# Mutating a minibinder against a T9SS sorting domain protein

The target is the T9SS type A sorting domain-containing protein from Hymenobacter cellulosilyticus.

Target sequence: MGRFTLHLADAAPRTGLRLSLLDATGRTVYAQALAPTSTQVPVVVGPQPAGLYLLRLEGPNGFLATQRLVLQ

Starting binder sequence: MKEITIHNSSKGIQTEEELKNAISVLDKLIDQLENGKGKKELIEEFLIEIYKIYIYFKRKYKKKSSKEMYELKTKYRKVVDKLNQ

The predicted pose of the binder on its target:
């Protein structure tokens, strides 16, 4: 069970955000549309194998942020 | 602004388990490339994150070799080489 909190930069877009978690094969194992009113967004993903994943946040006007996530 | 920060309840993610996880991902990337599959952009994103892991432990070990460090470096190079084929 993967649990984490996103901390968005104050300047990050607040509309049109999509969060996704990708495994090494490119499969999206979790996705969530975001409409944050806070810079802290709790996320719970279902059971996933332990390992290294990519967390991807996409937004309007080509906004894209990527960060590794290690699930234990 | 394009950055996000993640807090994970498993603080201290710079453990040797992270090395093993990176090696496992490299194995999967090699398999994809050997089968003529895989998305180049995604593979490059994983390589970026894996390189950060490698550099952290290289500095921590200060030129001491380990099985996991050698294995990671070797497989990292193999993925890069296959991307250029």
């Amino acid at each position: 069970m993967g649990r984490f909190t996103l901390h968005l930069a104050d300047a990050a877009p607040r509309t049109g955000l999509r969060l996704s978690l990708l495994d090494a094969t490119g499969r999206t194992v979790y996705a969530q549309a975001l409409a944050p009113t806070s810079t802290q967004v709790p996320v719970v993903v279902g059971p996933q194998p332990a390992g290294l994943y990519l967390l991807r946040l996409e937004g309007p006007n080509g906004f894209l942020a990527t960060q590794r996530l290690v699930l234990q | 602004m394009k950055e996000i920060t993640i807090h994970n309840s498993s603080k201290g993610i710079q453990t040797e388990e992270e090395l093993k996880n990176a090696i496992s991902v490299l194995d999967k990337l090699i398999d994809q490339l050997e089968n003529g599959k895989g998305k180049k952009e995604l593979i490059e994103e994983f390589l970026i994150e894996i390189y950060k892991i490698y550099i952290y432990f290289k500095r921590k070990y200060k030129k001491k070799s380990s099985k996991e460090m050698y294995e990671l470096k070797t497989k990292y190079r193999k993925v890069v080489d296959k991307l250029n084929q």

All structures and binding outcomes here are computed predictions, not laboratory measurements.

## 1. Positions 7 and 49

The binder is altered by H to Y at position 7 and E to Q at position 49. Its predicted grip stays about the same, so the starting design remains the reference, the design to beat.

Binder Y7 keeps the backbone hydrogen bond to target T5 and still rests against target H7. Binder Q49 trades a salt bridge with target R68 for a hydrogen bond to that residue's backbone and contact with target Q67, which may offset the lost charge.

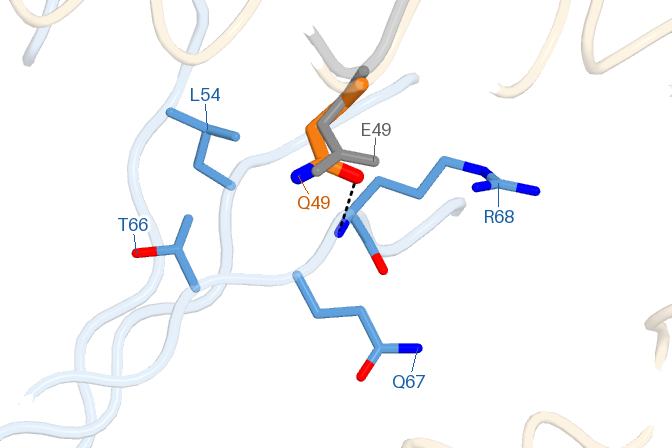
E to Q at position 49, with the old side chain gray, the new one orange and target L54, T66, Q67 and R68 blue. The close-ups each come from a single predicted structure, whose polar contacts are dashed; the description keeps to bonds found in a majority of the models.

## 2. Positions 7, 29 and 46

When H to F at position 7, L to I at position 29 and F to M at position 46 enter the reference, predicted binding weakens.

In the reference, binder H7 pairs with a target strand and binder L29 only grazes target A24. Binder F46, on the second helix, lies across target D23, A24, L52, Y53 and L54. Flexible methionine may cover this largely hydrophobic patch less well, but the candidate cannot be placed reliably, and any of the mutations could contribute.

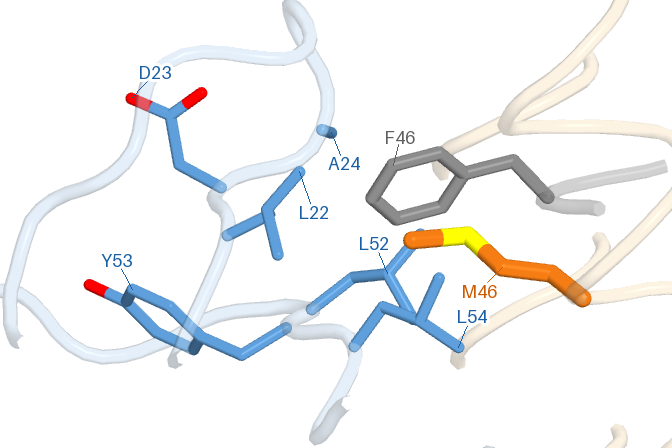
F to M at position 46, beside target A24, L52, Y53 and L54.

## 3. Positions 13, 18 and 46

Judged against the reference, I to L at position 13, E to M at position 18 and F to I at position 46 confer diminished predicted binding.

Binder I13 has no stable contact to lose. The other mutations remove the ring of binder F46 and the charge that lets binder E18 form a salt bridge with target R68. Either loss could matter, though no dependable pose emerges to show the new contacts.

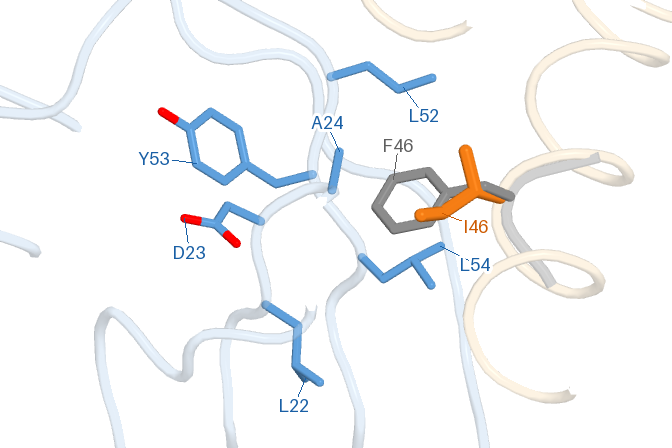
F to I at position 46, laid onto the reference pose near target A24, L52, Y53 and L54.

## 4. Positions 6, 7 and 49

The binder takes I to W at position 6, H to Y at position 7 and E to Q at position 49. Its modelled grip tightens, and this candidate becomes the reference.

On the binder's strand, I6 touched target F4, L55, Q67 and L69. W6 spreads over target L6, L8, L55, L57, A65, T66 and Q67, with a backbone hydrogen bond to the last. The pose shifts, and binder Y7 now pairs its backbone with target H7, while binder Q49 lies against target Q67 and R68.

The other two mutations were neutral in candidate 1, so tryptophan appears to make the difference in this background, perhaps by settling the strand in a new position.

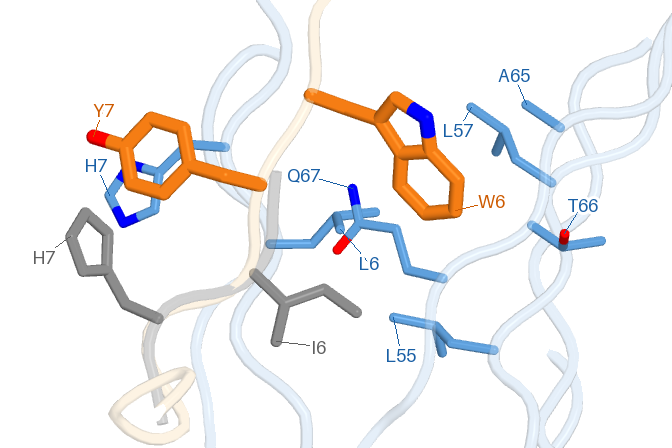
I to W at position 6 and H to Y at position 7, with the old binder laid onto the new pose near target L6, H7, L55 and L57.

## 5. Positions 5, 21 and 49

When T to Q at position 5, N to V at position 21 and Q to T at position 49 are introduced, predicted binding is greatly weakened.

In the reference, binder T5 pairs with target A9, binder N21 meets target G51, and binder Q49 reaches target Q67 and R68. Threonine may be too short, or branched valine may fit poorly, but without a trustworthy pose the cause stays open.

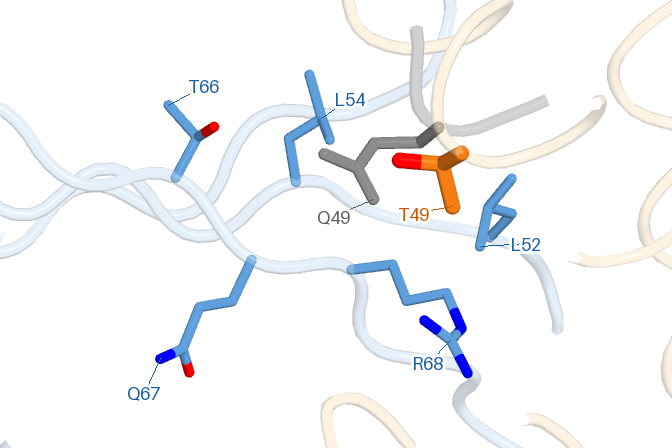
Q to T at position 49, beside target T66, Q67 and R68.

## 6. Position 21

Compared with the reference, N to A at position 21 confers improved predicted binding, and the mutation is carried forward.

On the binder's first helix, N21 touched target G51. Alanine keeps that contact and adds target L52 and V70. As the only mutation, it earns the credit. A small methyl group probably nestles into this nonpolar spot more easily than an amide that needs hydrogen bond partners.

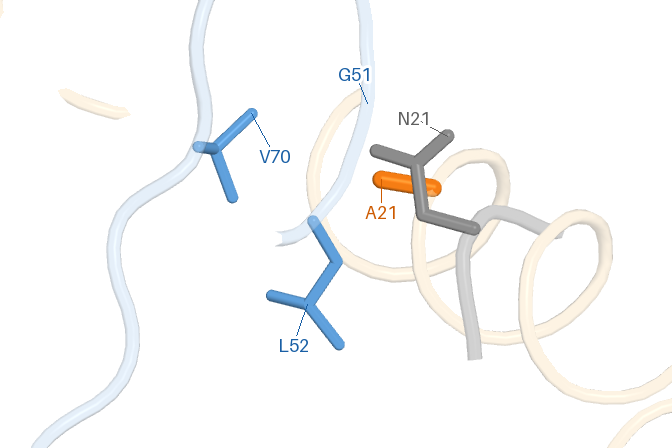
N to A at position 21, beside target G51, L52 and V70.

## 7. Positions 52 and 53

The binder is altered by K to G at position 52 and I to F at position 53. Its predicted grip loosens.

Binder I53 rested on target L52 and R68, whereas F53 keeps only the arginine and the pose shifts. Binder K52 merely brushed target R68, and glycine makes no lasting contact. The lost leucine contact may be costly, and glycine may also destabilize the helix.

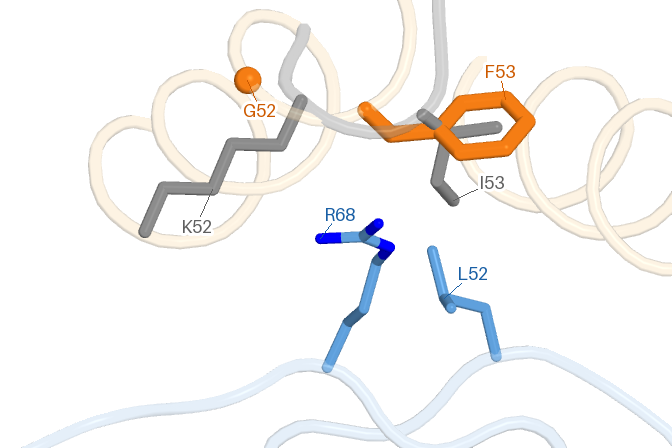
I to F at position 53 and K to G at position 52, beside target L52 and R68.

## 8. Positions 4 and 46

When I to L at position 4 and F to V at position 46 enter the reference, predicted binding falls sharply.

Binder I4, in the N-terminal loop, sat among hydrophobic target L8, L57, F63 and A65. Leucine changes its shape, while valine offers far less surface than binder F46. Both sites may suffer, but the new arrangement is too uncertain to tell.

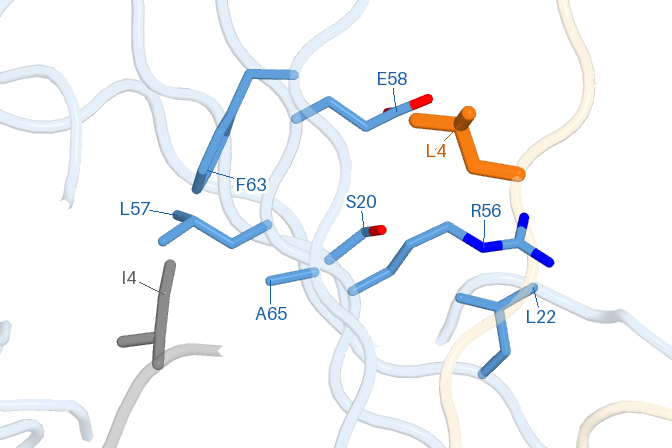
I to L at position 4, laid onto the reference pose near target L57, F63 and A65.

## 9. Positions 4, 42 and 46

Against the reference, I to V at position 4, L to K at position 42 and F to A at position 46 confer much poorer predicted binding.

Hydrophobic side chains shrink at binder positions 4 and 46, and a charge appears where binder L42 met target T25 and G26. No reliable pose results. Lost nonpolar packing is a plausible cause, though the mutations cannot be separated.

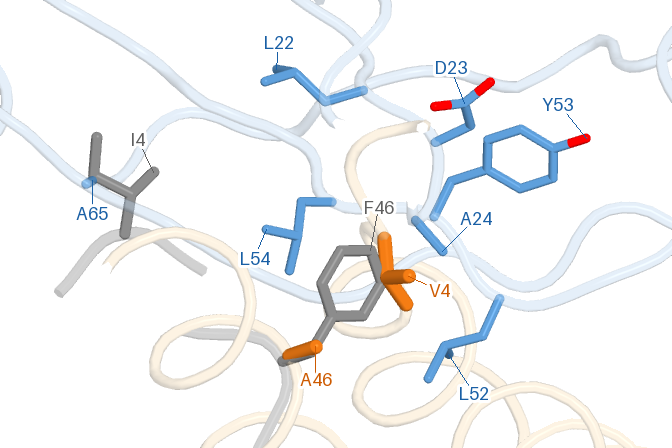
I to V at position 4 and F to A at position 46, laid onto the reference pose near target A24, L52, L54 and A65.

## 10. Positions 8 and 50

The binder receives N to A at position 8 and I to S at position 50. Its computed grip becomes far looser.

Binder N8 touched target F4, and binder I50 touched target L52. The new contacts cannot be read with confidence, but polar serine is probably a poor partner for leucine and may also weaken the binder's own packing.

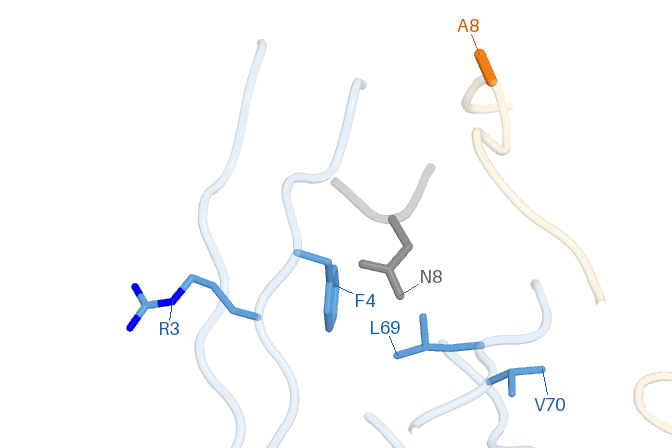
N to A at position 8, laid onto the reference pose near target R3, F4, L69 and V70.

## 11. Position 4

When I to M at position 4 is introduced, predicted binding is essentially unchanged, and the reference keeps isoleucine.

Methionine leaves target L8, L57, F63 and A65 and only skims target T5 and H7. The backbone bond between binder S10 and target R3 also disappears. These losses do not explain the neutral outcome, which suggests that this loop's exact packing is dispensable.

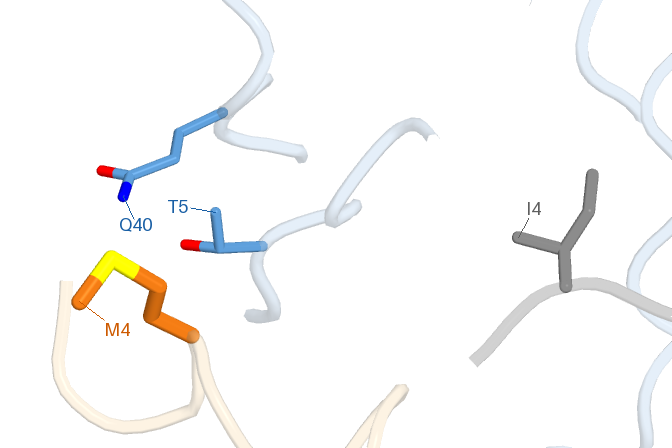
I to M at position 4, with the old binder laid onto the new pose near target T5 and Q40.

## 12. Positions 2, 32 and 42

Judged against the reference, K to S at position 2, Q to M at position 32 and L to E at position 42 confer greatly diminished predicted binding.

Binder K2 lay against target A11 and F63, while serine barely reaches the latter. Binder M32 touches target T25 but lacks glutamine's hydrogen bond to the target A24 backbone. Binder position 42 moves from target T25 and G26 to target L22. Placing a charge against leucine and losing the hydrogen bond may both hurt.

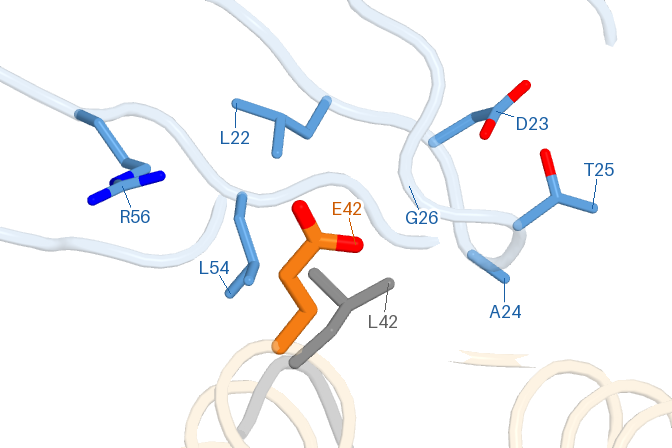
L to E at position 42, beside target L22, T25 and G26.

## 13. Positions 49 and 53

The binder is altered by Q to H at position 49 and I to V at position 53. Its predicted hold weakens.

The pose shifts. Binder H49 gains contact with target L54 and a hydrogen bond to target T66, but loses the bond to the target R68 backbone. Binder V53 keeps target R68 and loses target L52. Candidate 7 lost that same contact, hinting that isoleucine fits best here, although neither candidate isolates it.

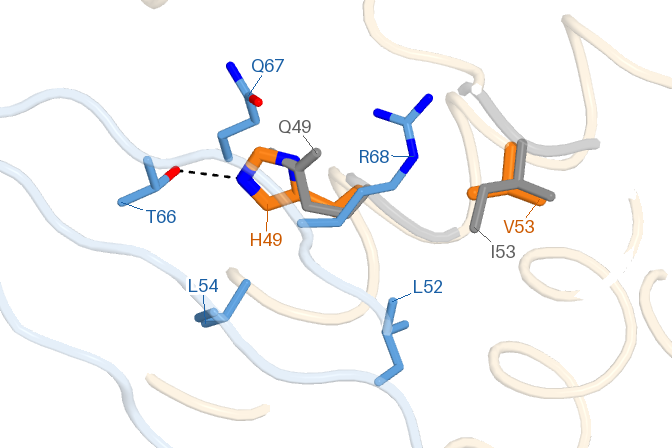
Q to H at position 49 and I to V at position 53, beside target L52, L54, T66 and R68.

## 14. Positions 6 and 7

When W to I at position 6 and Y to H at position 7 restore the starting residues, predicted binding stays about level. The reference retains W6 and Y7.

Binder W6 was lodged against target L6, L19, L55, L57 and Q67, and binder Y7 against target H7. Their replacements only graze the target. Meanwhile, binder V25 and K28 gain contact with target A24, and binder Q49 gains a hydrogen bond to target R68. The helices may compensate, so tryptophan's earlier advantage seems to depend on context.

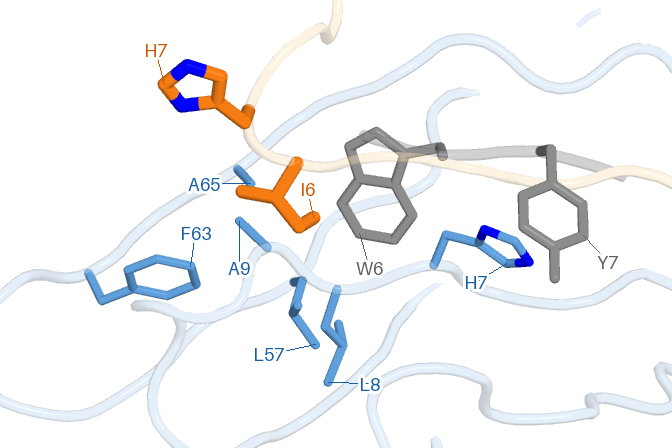
W to I at position 6 and Y to H at position 7, with the old binder laid onto the new pose near target H7, L8, A9 and A65.

## 15. Positions 29, 45 and 46

Relative to the reference, L to A at position 29, E to Q at position 45 and F to H at position 46 confer far weaker predicted binding.

Binder L29 hardly touched the target, but binder E45 formed a salt bridge with target R56, which glutamine cannot do. Histidine is also smaller and more polar than binder F46, so it may suit target L52 and L54 poorly. The candidate has no credible pose to confirm either idea.

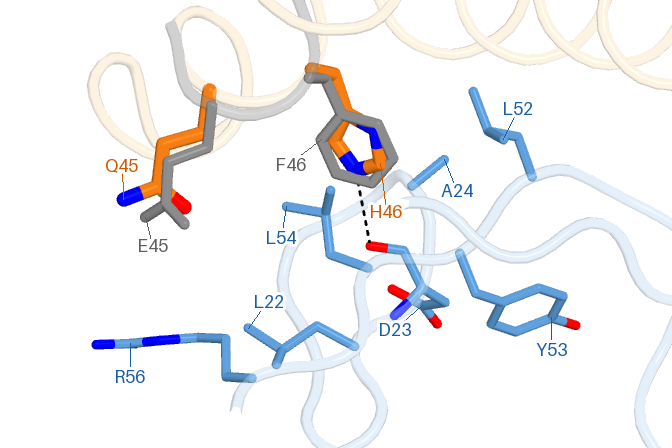
F to H at position 46 and E to Q at position 45, beside target L52, Y53, L54 and R56.

## 16. Positions 5 and 42

The binder takes T to V at position 5 and L to I at position 42. Its predicted grip tightens, making this candidate the reference.

Binder position 5 touches the target only lightly before and after, and binder I42 keeps target G26 while losing target T25. Binder Q49 gains a hydrogen bond to target R68, but binder W6 loses one to target Q67. The contacts offer no clear explanation for the gain.

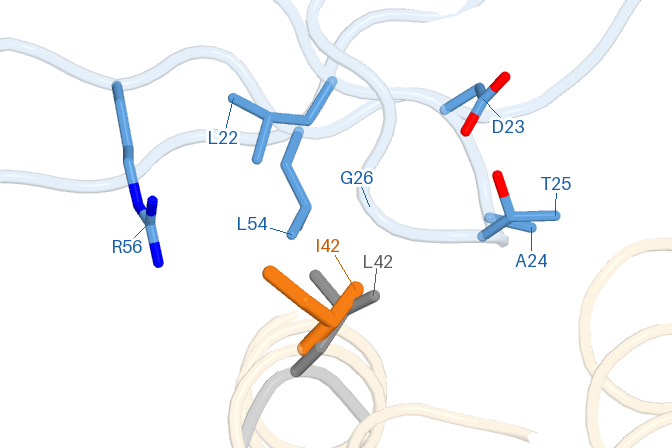
L to I at position 42, beside target L22, T25 and G26.

## 17. Positions 13 and 46

When I to Q at position 13 and F to W at position 46 are introduced, predicted binding improves, and both mutations are kept.

Binder I13 only brushed target R68, whereas glutamine rests against it and hydrogen bonds to its backbone. Binder W46 loses target D23 but still covers target A24, L52, Y53 and L54. The new bond, the broader ring or both may account for the improvement.

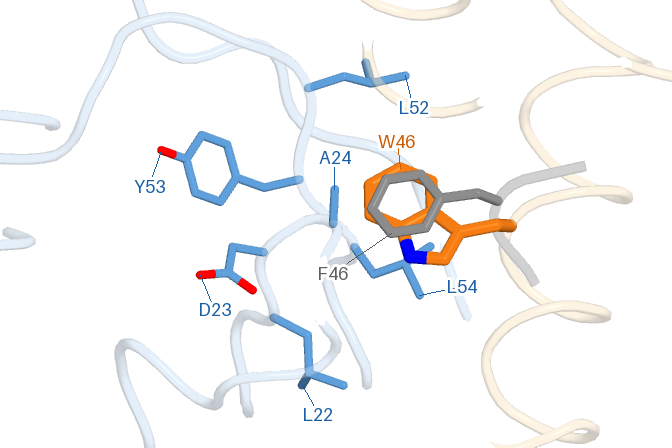
F to W at position 46, beside target A24, L52, Y53 and L54.

## What this target wants

Candidate 17 is the best design overall, with a confidently modelled interface and far better predicted binding than the start. It carries the new residues V5, W6, Y7, Q13, A21, I42, W46 and Q49.

Final binder sequence: MKEIVWYNSSKGQQTEEELKAAISVLDKLIDQLENGKGKKEIIEEWLIQIYKIYIYFKRKYKKKSSKEMYELKTKYRKVVDKLNQ

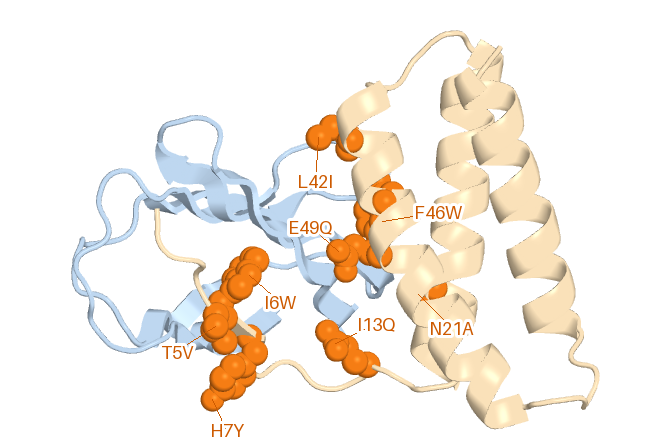
The whole final complex, with the target pale blue, the binder pale orange and side chains that differ from the start as orange spheres.

The predictions favor hydrophobic cover around target A24, G51, L52 and L54. On the binder, that means a large aromatic F or W at position 46, isoleucine at 53, and I or L at 42. Small alanine at binder position 21 has the cleanest support, since it improves predicted binding on its own.

They also favor a binder strand that pairs its backbone with the target's T5 to A9 stretch. Tryptophan at binder position 6 helps in one background, while position 7 accepts H or Y and position 4 accepts I or M. Polar contacts complete the modelled interface: binder E18 and E45 form salt bridges with target R68 and R56 respectively, and binder Q13 and Q49 bond to the target R68 backbone.

The predictions disfavor candidates with a smaller side chain at binder position 46, a charge at 42, serine at 50, a reshaped side chain at 53, or no charge at 18 or 45. Each of these comes alongside other mutations, so they are best avoided as likely risks whose individual costs remain unknown.